Antibody variants against a clostridial single-stranded DNA-binding protein

An arginine on a helix was the most distinctive residue of this site on the single-stranded DNA-binding protein from Clostridium, because acidic side chains from both halves of the binder, an antibody Fv, converged on it. All structures and binding effects described here were predicted by computation, and none was measured in a laboratory.

Target sequence: MNRVMLIGRLTKDAELKQIEDRDVSLLRFVIAVNRYYNKENSKTDYIPIVVWGRHAEAIHKYMKKGKLISVVGRIQARNYEDKNGNKKYGIEIVSNEIKFLDPKKIDKVVSN

Starting design: VH: EVTLKESGPALVKPTQTLTLTCTFSGFSLSITGVEAGWIRQPPGKALEWLANIYFDDDKYYNPSLKNRLTISKDTSKNQVVLTMTNMDPVDTATYYCARLYSPKNQVWGQGTMVTVSS VL: DIQMTQSPSSLSASVGDRVTITCLASEDLQPFLAWYQQKPGKAPKLLIYAVDDLRSGVPSRFSGSGSGTDYTLTISSLQPEDFATYYCQQDFLQKETFGGGTKVEIK

Computed backbone of the complex, before any changes:
């Protein structure tokens, strides 16, 4: 079982990229996820996300810095060497389930 | 050119299991980012989504049919397969497969009519 | 599950008319709303995805709009080849639902 559920805010505008030899799109972006812990310090995790295909194409124009989203996906290990030959270890979340979580007000006369 | 062809029985008896195969031509199912799905349409009625399958074998099912559906792929044969158990006359419909991963290159099969009757 | 209410169920119009079809969702779908065209005996064709993005090759007389729970397909000047049934479709959180369809008949 490999399933991850996250809520966080985009750290930068995301841009749609197309893999030309397959005519498929992807989005890679990072969300800032706040941790629950004691009141004295807040901690933020920066979680890399990838979305493939038609869902990437559907959402990309809404993927602006500061947007609050929910992400459901799976963890994928991403190990590579940089251009200097240094080994890098990482993870990313592969997601097909993105929801935009803007605050909503439905009351007629209330504080916002 | 990409084409999809549904194949399977035209007639199924109630309680039997339906197996439908979608064969892709001009495109490989093994490519990262690929998504395919099955949609049906009873005669004179609306479209109904059944299941989707992704390149990494993630699968999604219509919740109302979830216990009756299985979607799989065979990348060596370039095929997507749908199995639907316990067929009933209300399942009489045209069944379509589709390649869904790209809106500008979305492709549907021509559909195959499946009739469920005694 | 998300309920999709599409209206009208059918309409008759003349060539050149402006046609408007609506789709109401039980939940906020944005941007996971698409529009399909289906002619008798044929597979559906995607017209619009992500609310308002026109698929390549679809005539510019077709447009989509809306947000939240309310979405609209507009045909600015109906043509004879636009006789078809139109469906809205949502794929929010990988649980796809089609609207009931709108049959557009030419007078």
């Amino acid at each position: 079982m490999n399933r991850v559920m996250l809520i966080g805010r985009l750290t930068k505008d995301a841009e749609l990229k197309q893999i030309e030899d397959r005519d498929v799109s992807l989005l890679r972006f990072v969300i800032a996820v706040n941790r629950y812990y004691n009141k004295e310090n807040s901690k933020t995790d920066y979680i890399p996300i990838v979305v493939w295909g038609r869902h990437a194409e559907a959402i990309h124009k809404y993927m602006k810095k500061g947007k609050l989203i929910s992400v459901v996906g799976r963890i994928q290990a991403r190990n590579y060497e940089d251009k200097n030959g240094n080994k890098k270890y990482g993870i990313e979340i592969v997601s097909n389930e993105i929801k935009f979580l803007d605050p909503k007000k439905i009351d007629k006369v209330v504080s916002n | 050119e990409v084409t999809l062809k549904e194949s399977g029985p035209a007639l199924v008896k109630p309680t039997q299991t339906l197996t439908l195969t979608c064969t892709f031509s001009g495109f490989s199912l093994s490519i990262t980012g690929v998504e395919a799905g099955w949609i049906r349409q009873p005669p004179g009625k609306a479209l109904e989504w059944l299941a989707n399958i992704y390149f990494d074998d993630d699968k999604y099912y219509n919740p109302s049919l979830k216990n009756r559906l299985t979607i799989s792929k065979d990348t060596s044969k370039n095929q997507v397969v749908l199995t639907m158990t316990n067929m009933d006359p209300v399942d009489t419909a045209t069944y379509y497969c589709a390649r869904l991963y790209s809106p500008k290159n979305q492709v549907w099969g021509q559909g195959t009519m499946v009739t469920v009757s005694s | 599950d998300i309920q999709m209410t599409q209206s009208p169920s059918s309409l008759s119009a003349s060539v050149g008319d402006r046609v408007t079809i609506t789709c109401l969702a039980s939940e906020d779908l944005q941007p996971f709303l698409a529009w399909y065209q289906q002619k008798p005996g044929k597979a559906p064709k995607l017209l619009i995805y992500a609310v308002d993005d026109l698929r390549s090759g679809v005539p510019s007389r077709f447009s989509g709009s809306g947000s939240g729970t309310d979405y609209t397909l507009t045909i600015s000047s109906l043509q004879p080849e636009d006789f078809a049934t139109y469906y809205c479709q949502q794929d929010f959180l990988q649980k796809e639902t089609f609207g009931g369809g709108t049959k557009v008949e030419i007078k």

Binder residues carry H: for the heavy chain or L: for the light chain, and residues without a prefix belong to the target. Numbering is sequential along each chain and follows no antibody scheme.

In the starting model, that arginine, Arg54, formed salt bridges with H:Glu35, L:Asp91 and L:Glu96. The light chain covered the helical stretch from His55 to Tyr62, while the heavy chain reached strand residues including Asp23, Trp52 and Arg74. Each step was made from, and compared with, the best design so far, called the reference.

The first step, H:D58S + L:Q94Y, gave a variant predicted to bind far less tightly than the reference. L:Gln94 in CDR-L3 had hydrogen-bonded to His55 and the backbone of Asn96, whereas H:Asp58 in CDR-H2 had only grazed Asn96. The variant could not be placed reliably on the target. A rigid tyrosine ring may have fitted poorly in that polar spot, but neither substitution was tested alone, and both were dropped.

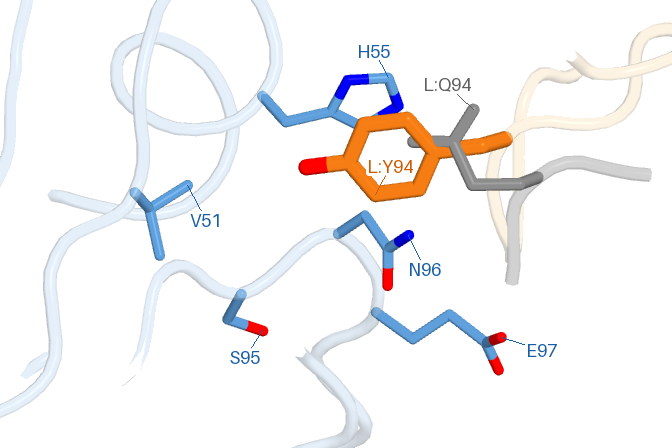
L:Q94Y is shown near His55, Asn96 and Glu97, with the old side chain in gray, the new one in orange and target residues in blue. Throughout, dashed lines are the polar contacts of just the one model drawn; the text goes by what most predictions agree on, which may be fewer bonds.

Relative to the reference, H:F27D was predicted to disfavor complex formation strongly, and it was discarded. H:Phe27 in CDR-H1 had made no lasting contact with the target, and the variant had no dependable pose, so contacts did not explain the loss. An aromatic residue here often supports the loop from within, a job that a charged aspartate would probably do badly.

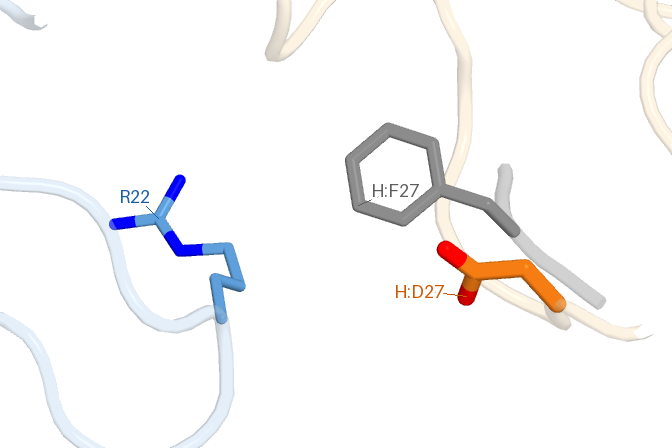
H:F27D is shown near Arg22, with the variant laid onto the earlier design's pose.

Benchmarked against the reference, H:Y54T + L:D91K ranked far lower for predicted binding and was rejected. H:Tyr54 in CDR-H2 had hydrogen-bonded to His55 and rested against Asn96. L:Asp91 in CDR-L3 had paired with Arg54 and also hydrogen-bonded to His55. No trustworthy complex emerged. Repulsion between the new lysine and Arg54 was a plausible cause, although losing the tyrosine may have contributed.

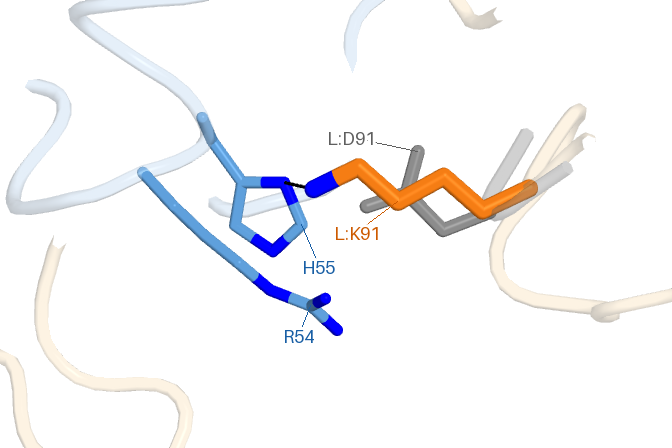
L:D91K is shown beside Arg54 and His55.

In terms of predicted binding, L:Q30V was neither a gain nor a loss, so the reference stood. Valine in this CDR-L1 position lay against Tyr62 as glutamine had, and L:Leu93 picked up a contact with Lys99. Touching the tyrosine apparently did not require an amide.

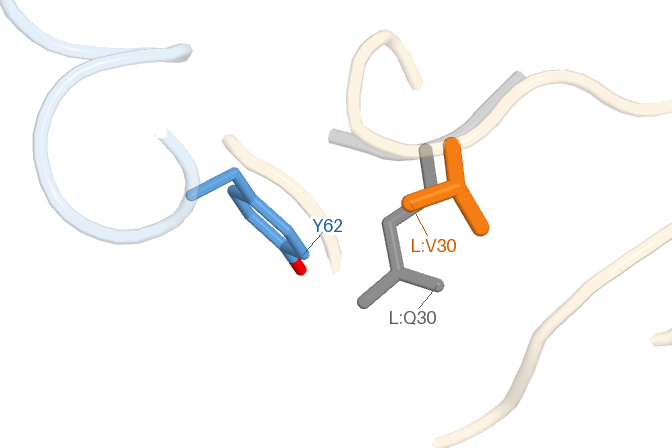
L:Q30V is shown beside Tyr62.

When H:L100T was made, predicted binding went down, and the leucine was retained. H:Leu100 in CDR-H3 had leaned on Arg54 and formed a backbone hydrogen bond with it. Threonine still touched the arginine, but that bond disappeared, as did the one between the backbones of H:Tyr101 and Arg54. A shorter, more polar side chain may have seated the loop less well.

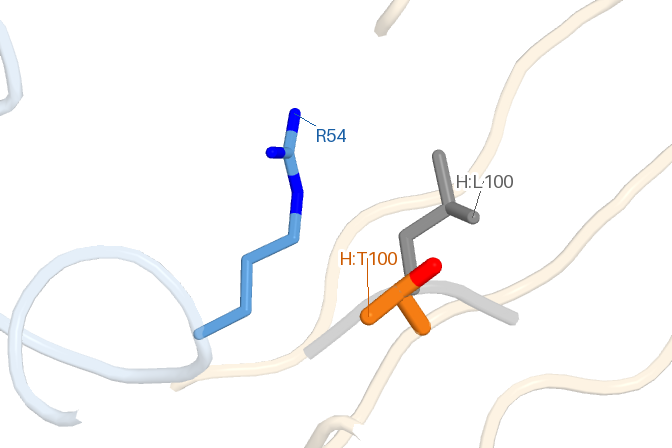
H:L100T is shown beside Arg54.

Modelling H:F55I suggested much poorer binding, and it was set aside. H:Phe55 in CDR-H2 had pressed against Trp52, and with isoleucine the binder found no convincing position. Both side chains are hydrophobic, so the tryptophan seemed to call for a broad, flat partner in particular.

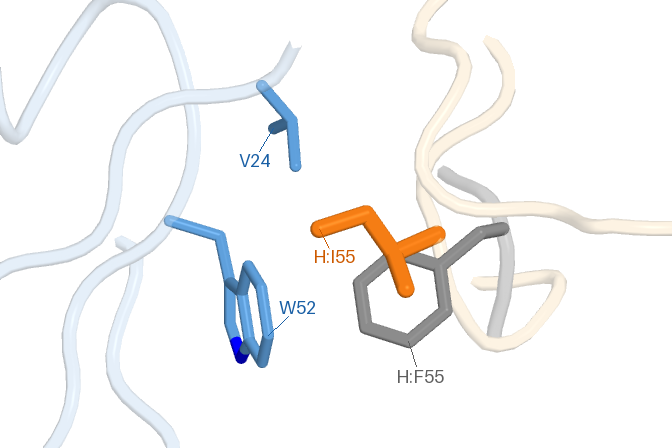
H:F55I is shown with Val24 and Trp52.

The H:T32E variant was predicted to bind about as tightly as the reference and was not adopted. Glutamate preserved this CDR-H1 position's contact with Trp52 and added a salt bridge to Arg78. The cost of pulling charged groups out of water may have cancelled the attraction, as often happens at protein surfaces.

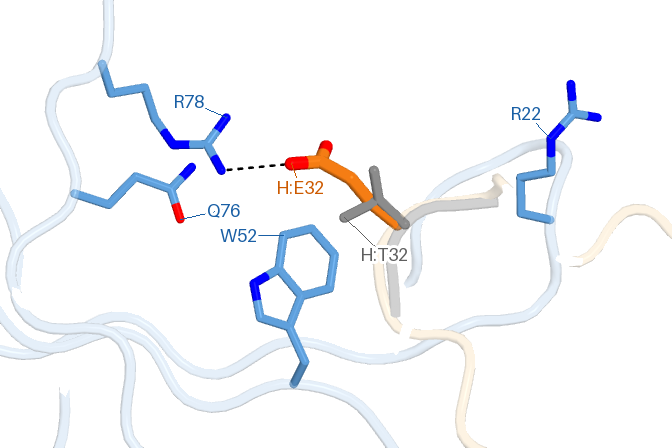
H:T32E is shown with Arg22, Trp52, Gln76 and Arg78.

Relative to the reference, H:L100N seemed to disfavor complex formation in the calculation, and it was dropped. Asparagine stayed against Arg54 but lacked leucine's backbone hydrogen bond to it. Elsewhere, H:Tyr54 lost its bond to His55, while L:Gln94 came to rest against that histidine. Together with the threonine result, this suggested that leucine's nonpolar bulk helped to position the CDR-H3 backbone.

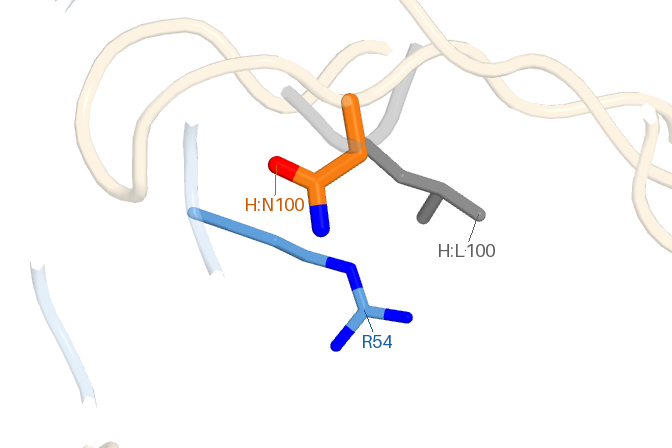
H:L100N is shown beside Arg54.

Set against the reference, H:I31T + H:D58E ranked about equally for predicted binding, and neither substitution was kept. Threonine in CDR-H1 touched Arg22 as isoleucine had. In CDR-H2, the longer glutamate reached Arg74, where aspartate had merely brushed Asn96, and H:Tyr60 gained a hydrogen bond to Asn96. The substitutions may each have been neutral or may have offset one another.

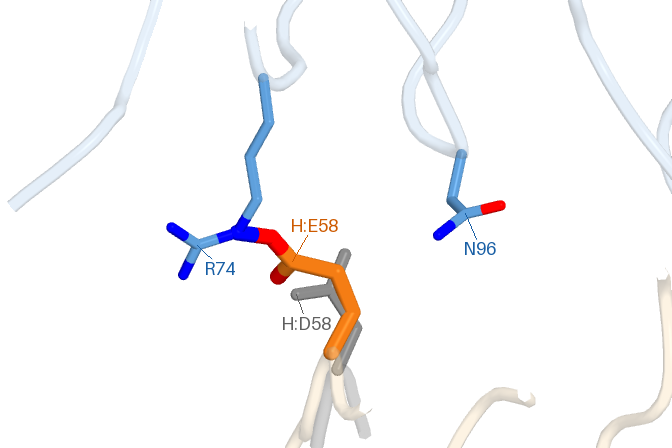
H:D58E is shown with Arg74 and Asn96.

For predicted binding, H:G33L + L:F92L was a large setback, and the reference stood. H:Gly33 in CDR-H1 had sat just within reach of Val24, Trp52 and Gly53, and L:Phe92 in CDR-L3 had lain against Lys99. The variant's placement was too uncertain to interpret. There may have been no room for leucine in place of glycine, but that effect could not be separated from the loss of the light-chain ring.

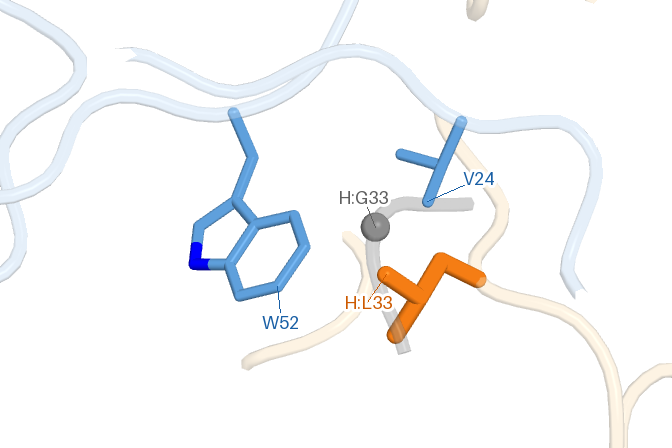
H:G33L is shown with Val24 and Trp52.

When H:Y101Q was made, predicted binding went up, and the variant became the reference. Glutamine in this CDR-H3 position kept the contact with Val24 and the backbone-to-backbone bond with Arg54, but gave up tyrosine's contacts with Asp23. That aspartate now formed a salt bridge with H:Arg99 and lay against H:Asn105, while H:Tyr54 lost its bond to His55. Removing the ring perhaps let the loop settle better around Asp23.

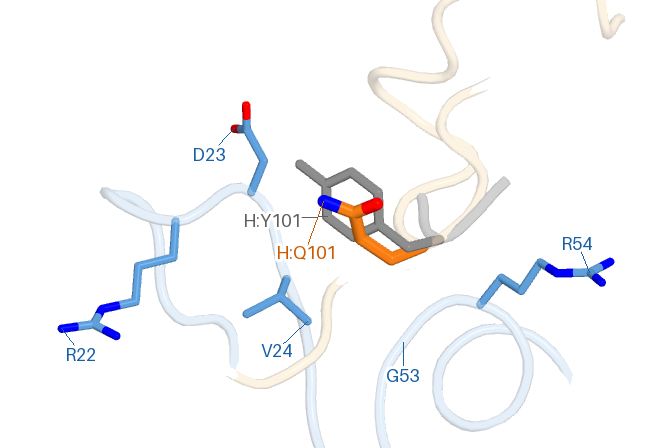
H:Y101Q is shown with Asp23, Val24 and Arg54.

Modelling H:L29I suggested essentially unchanged binding, and it was not carried forward. Neither leucine nor isoleucine at this CDR-H1 position engaged the target consistently, although nearby H:Phe27 gained a contact with Arg22. The loop seemed to accept either isomer.

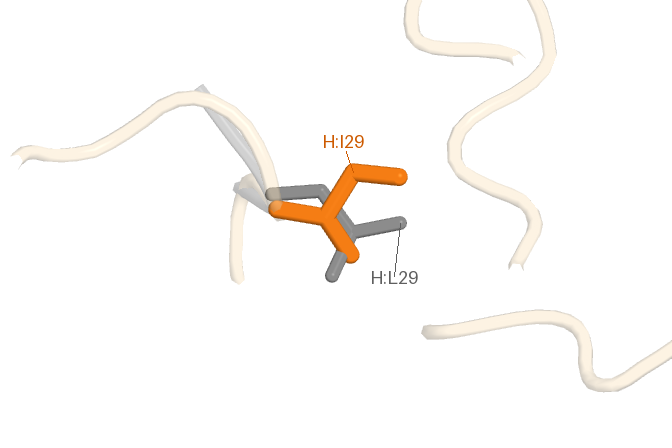
H:L29I is shown, with no target residue close enough to be drawn.

The L:Q94R variant was predicted to bind more tightly and became the new reference. Arginine stayed against Asn96 but lost glutamine's hydrogen bond to its backbone. Around Asn96, H:Tyr60 gained a hydrogen bond and H:Tyr54 lost contact. L:Asp91 settled against Arg54 and exchanged its earlier bond to His55 for a backbone one. A flexible, polar side chain may have suited this spot better than the tyrosine tried earlier in a pair. Its positive charge may also have complemented nearby Glu97, though no salt bridge appeared.

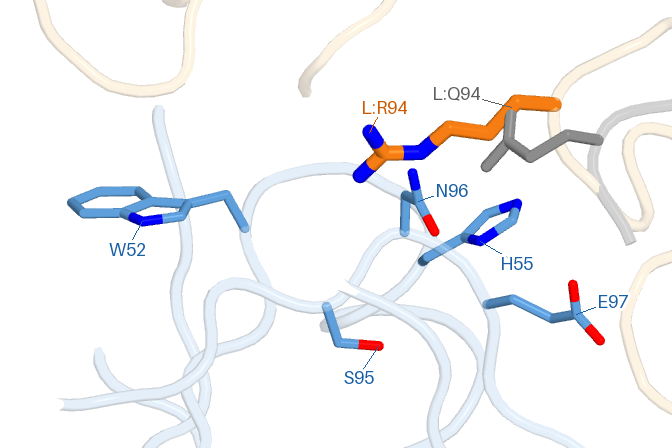
L:Q94R is shown with His55, Asn96 and Glu97.

Relative to the reference, H:R99L + L:Y49F was predicted to leave complex formation about the same, and the pair was not kept. Leucine in CDR-H3 gave up the salt bridge to Asp23, which accepted a hydrogen bond from H:Ser102 instead. In the light-chain framework, phenylalanine met Arg54, Glu57 and Ala58, where tyrosine had only skimmed Glu57. Either a loss balanced a gain or neither mattered much.

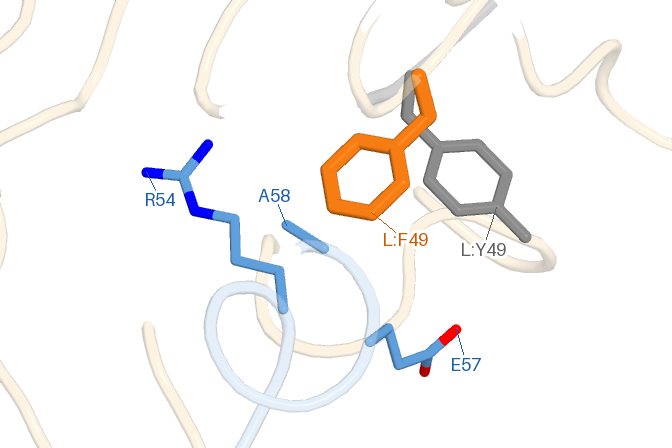
L:Y49F is shown with Arg54, Glu57 and Ala58.

Benchmarked against the reference, H:F55W + L:P31V ranked higher for predicted binding and took its place. Tryptophan in CDR-H2 kept the contact with Trp52 and extended to Val94. Valine in CDR-L1 retained proline's contacts with Ala58, Tyr62 and Phe100, but not Ile59. Its neighbor L:Gln30 now touched Phe100 and hydrogen-bonded to its backbone, and L:Asp91 recovered its earlier bond to His55. The gain could have come from the larger ring, from a loop freed of proline's constraint, or from both.

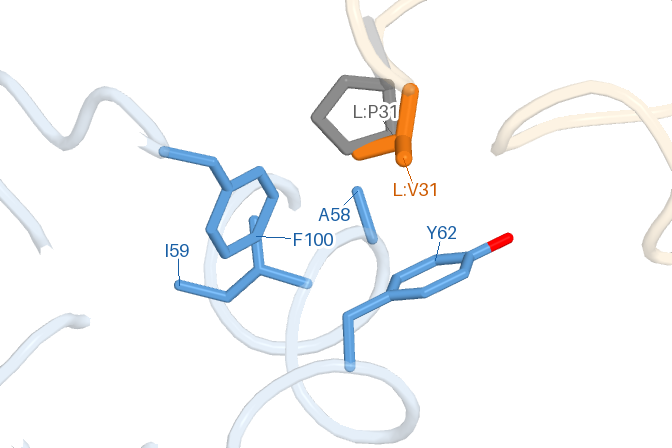
L:P31V is shown with Ala58, Ile59, Tyr62 and Phe100.

In terms of predicted binding, L:L29I brought neither benefit nor harm, and the leucine stayed. This CDR-L1 position had no persistent target contact before or after, so a similar hydrophobic side chain probably changed little.

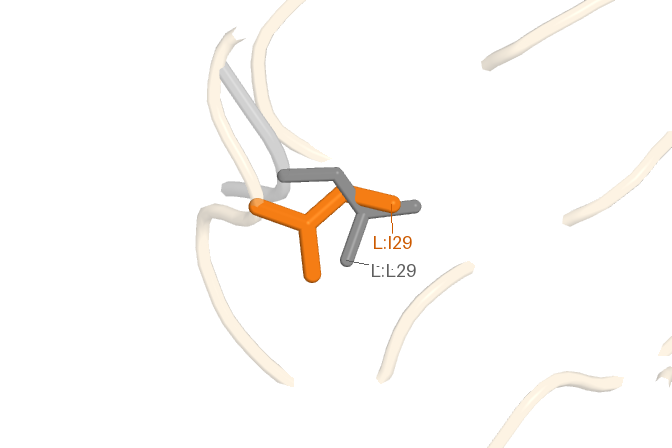
L:L29I is shown, with no target residue near enough to appear.

When H:L29I was made again, now in the updated reference, predicted binding stayed put, and it was again left out. Neither side chain held a contact with the target, just as in the earlier background.

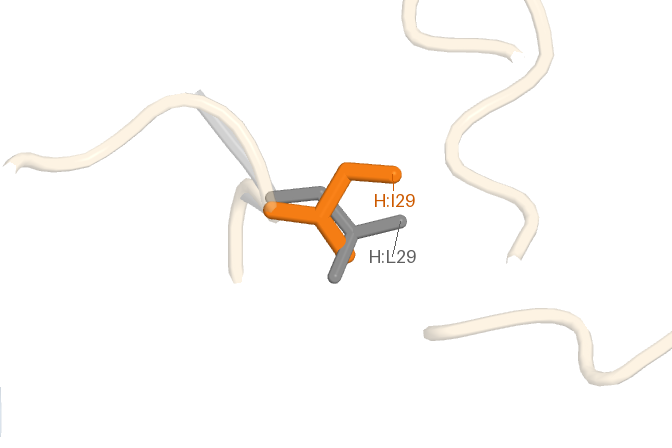
H:L29I is shown without target residues, since none lay close enough.

The best design of the series carried H:F55W + H:Y101Q + L:P31V + L:Q94R. It ranked far above the start for predicted binding, and its interface was modelled with confidence.

Final design: VH: EVTLKESGPALVKPTQTLTLTCTFSGFSLSITGVEAGWIRQPPGKALEWLANIYWDDDKYYNPSLKNRLTISKDTSKNQVVLTMTNMDPVDTATYYCARLQSPKNQVWGQGTMVTVSS VL: DIQMTQSPSSLSASVGDRVTITCLASEDLQVFLAWYQQKPGKAPKLLIYAVDDLRSGVPSRFSGSGSGTDYTLTISSLQPEDFATYYCQQDFLRKETFGGGTKVEIK

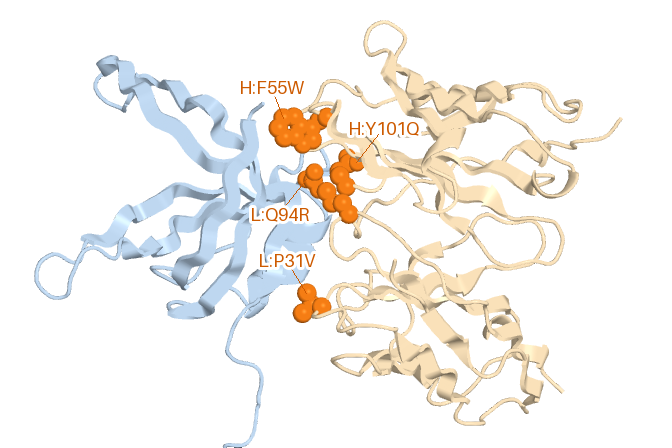
The whole final complex is shown with the target in pale blue, the binder in pale orange and the side chains that differ from the start as orange spheres.

Overall, the predictions favored a binder that met Arg54 with acidic side chains at H:35, L:91 and L:96 and with the backbone of CDR-H3. In that loop they preferred leucine at H:100 and glutamine over tyrosine at H:101. They favored a large aromatic at H:55 against Trp52 and Val94, arginine at L:94 beside Asn96, and nonpolar residues at L:31 and L:32 over the helix. Aspartates at H:56, L:52 and L:53 paired with Arg74 and Lys61, although they were never varied.

The predictions argued against short polar residues at H:100, isoleucine in place of the ring at H:55, and aspartate at H:27. With less certainty, since the evidence came from paired substitutions, they also argued against positive charge at L:91, bulk at H:33 and tyrosine at L:94.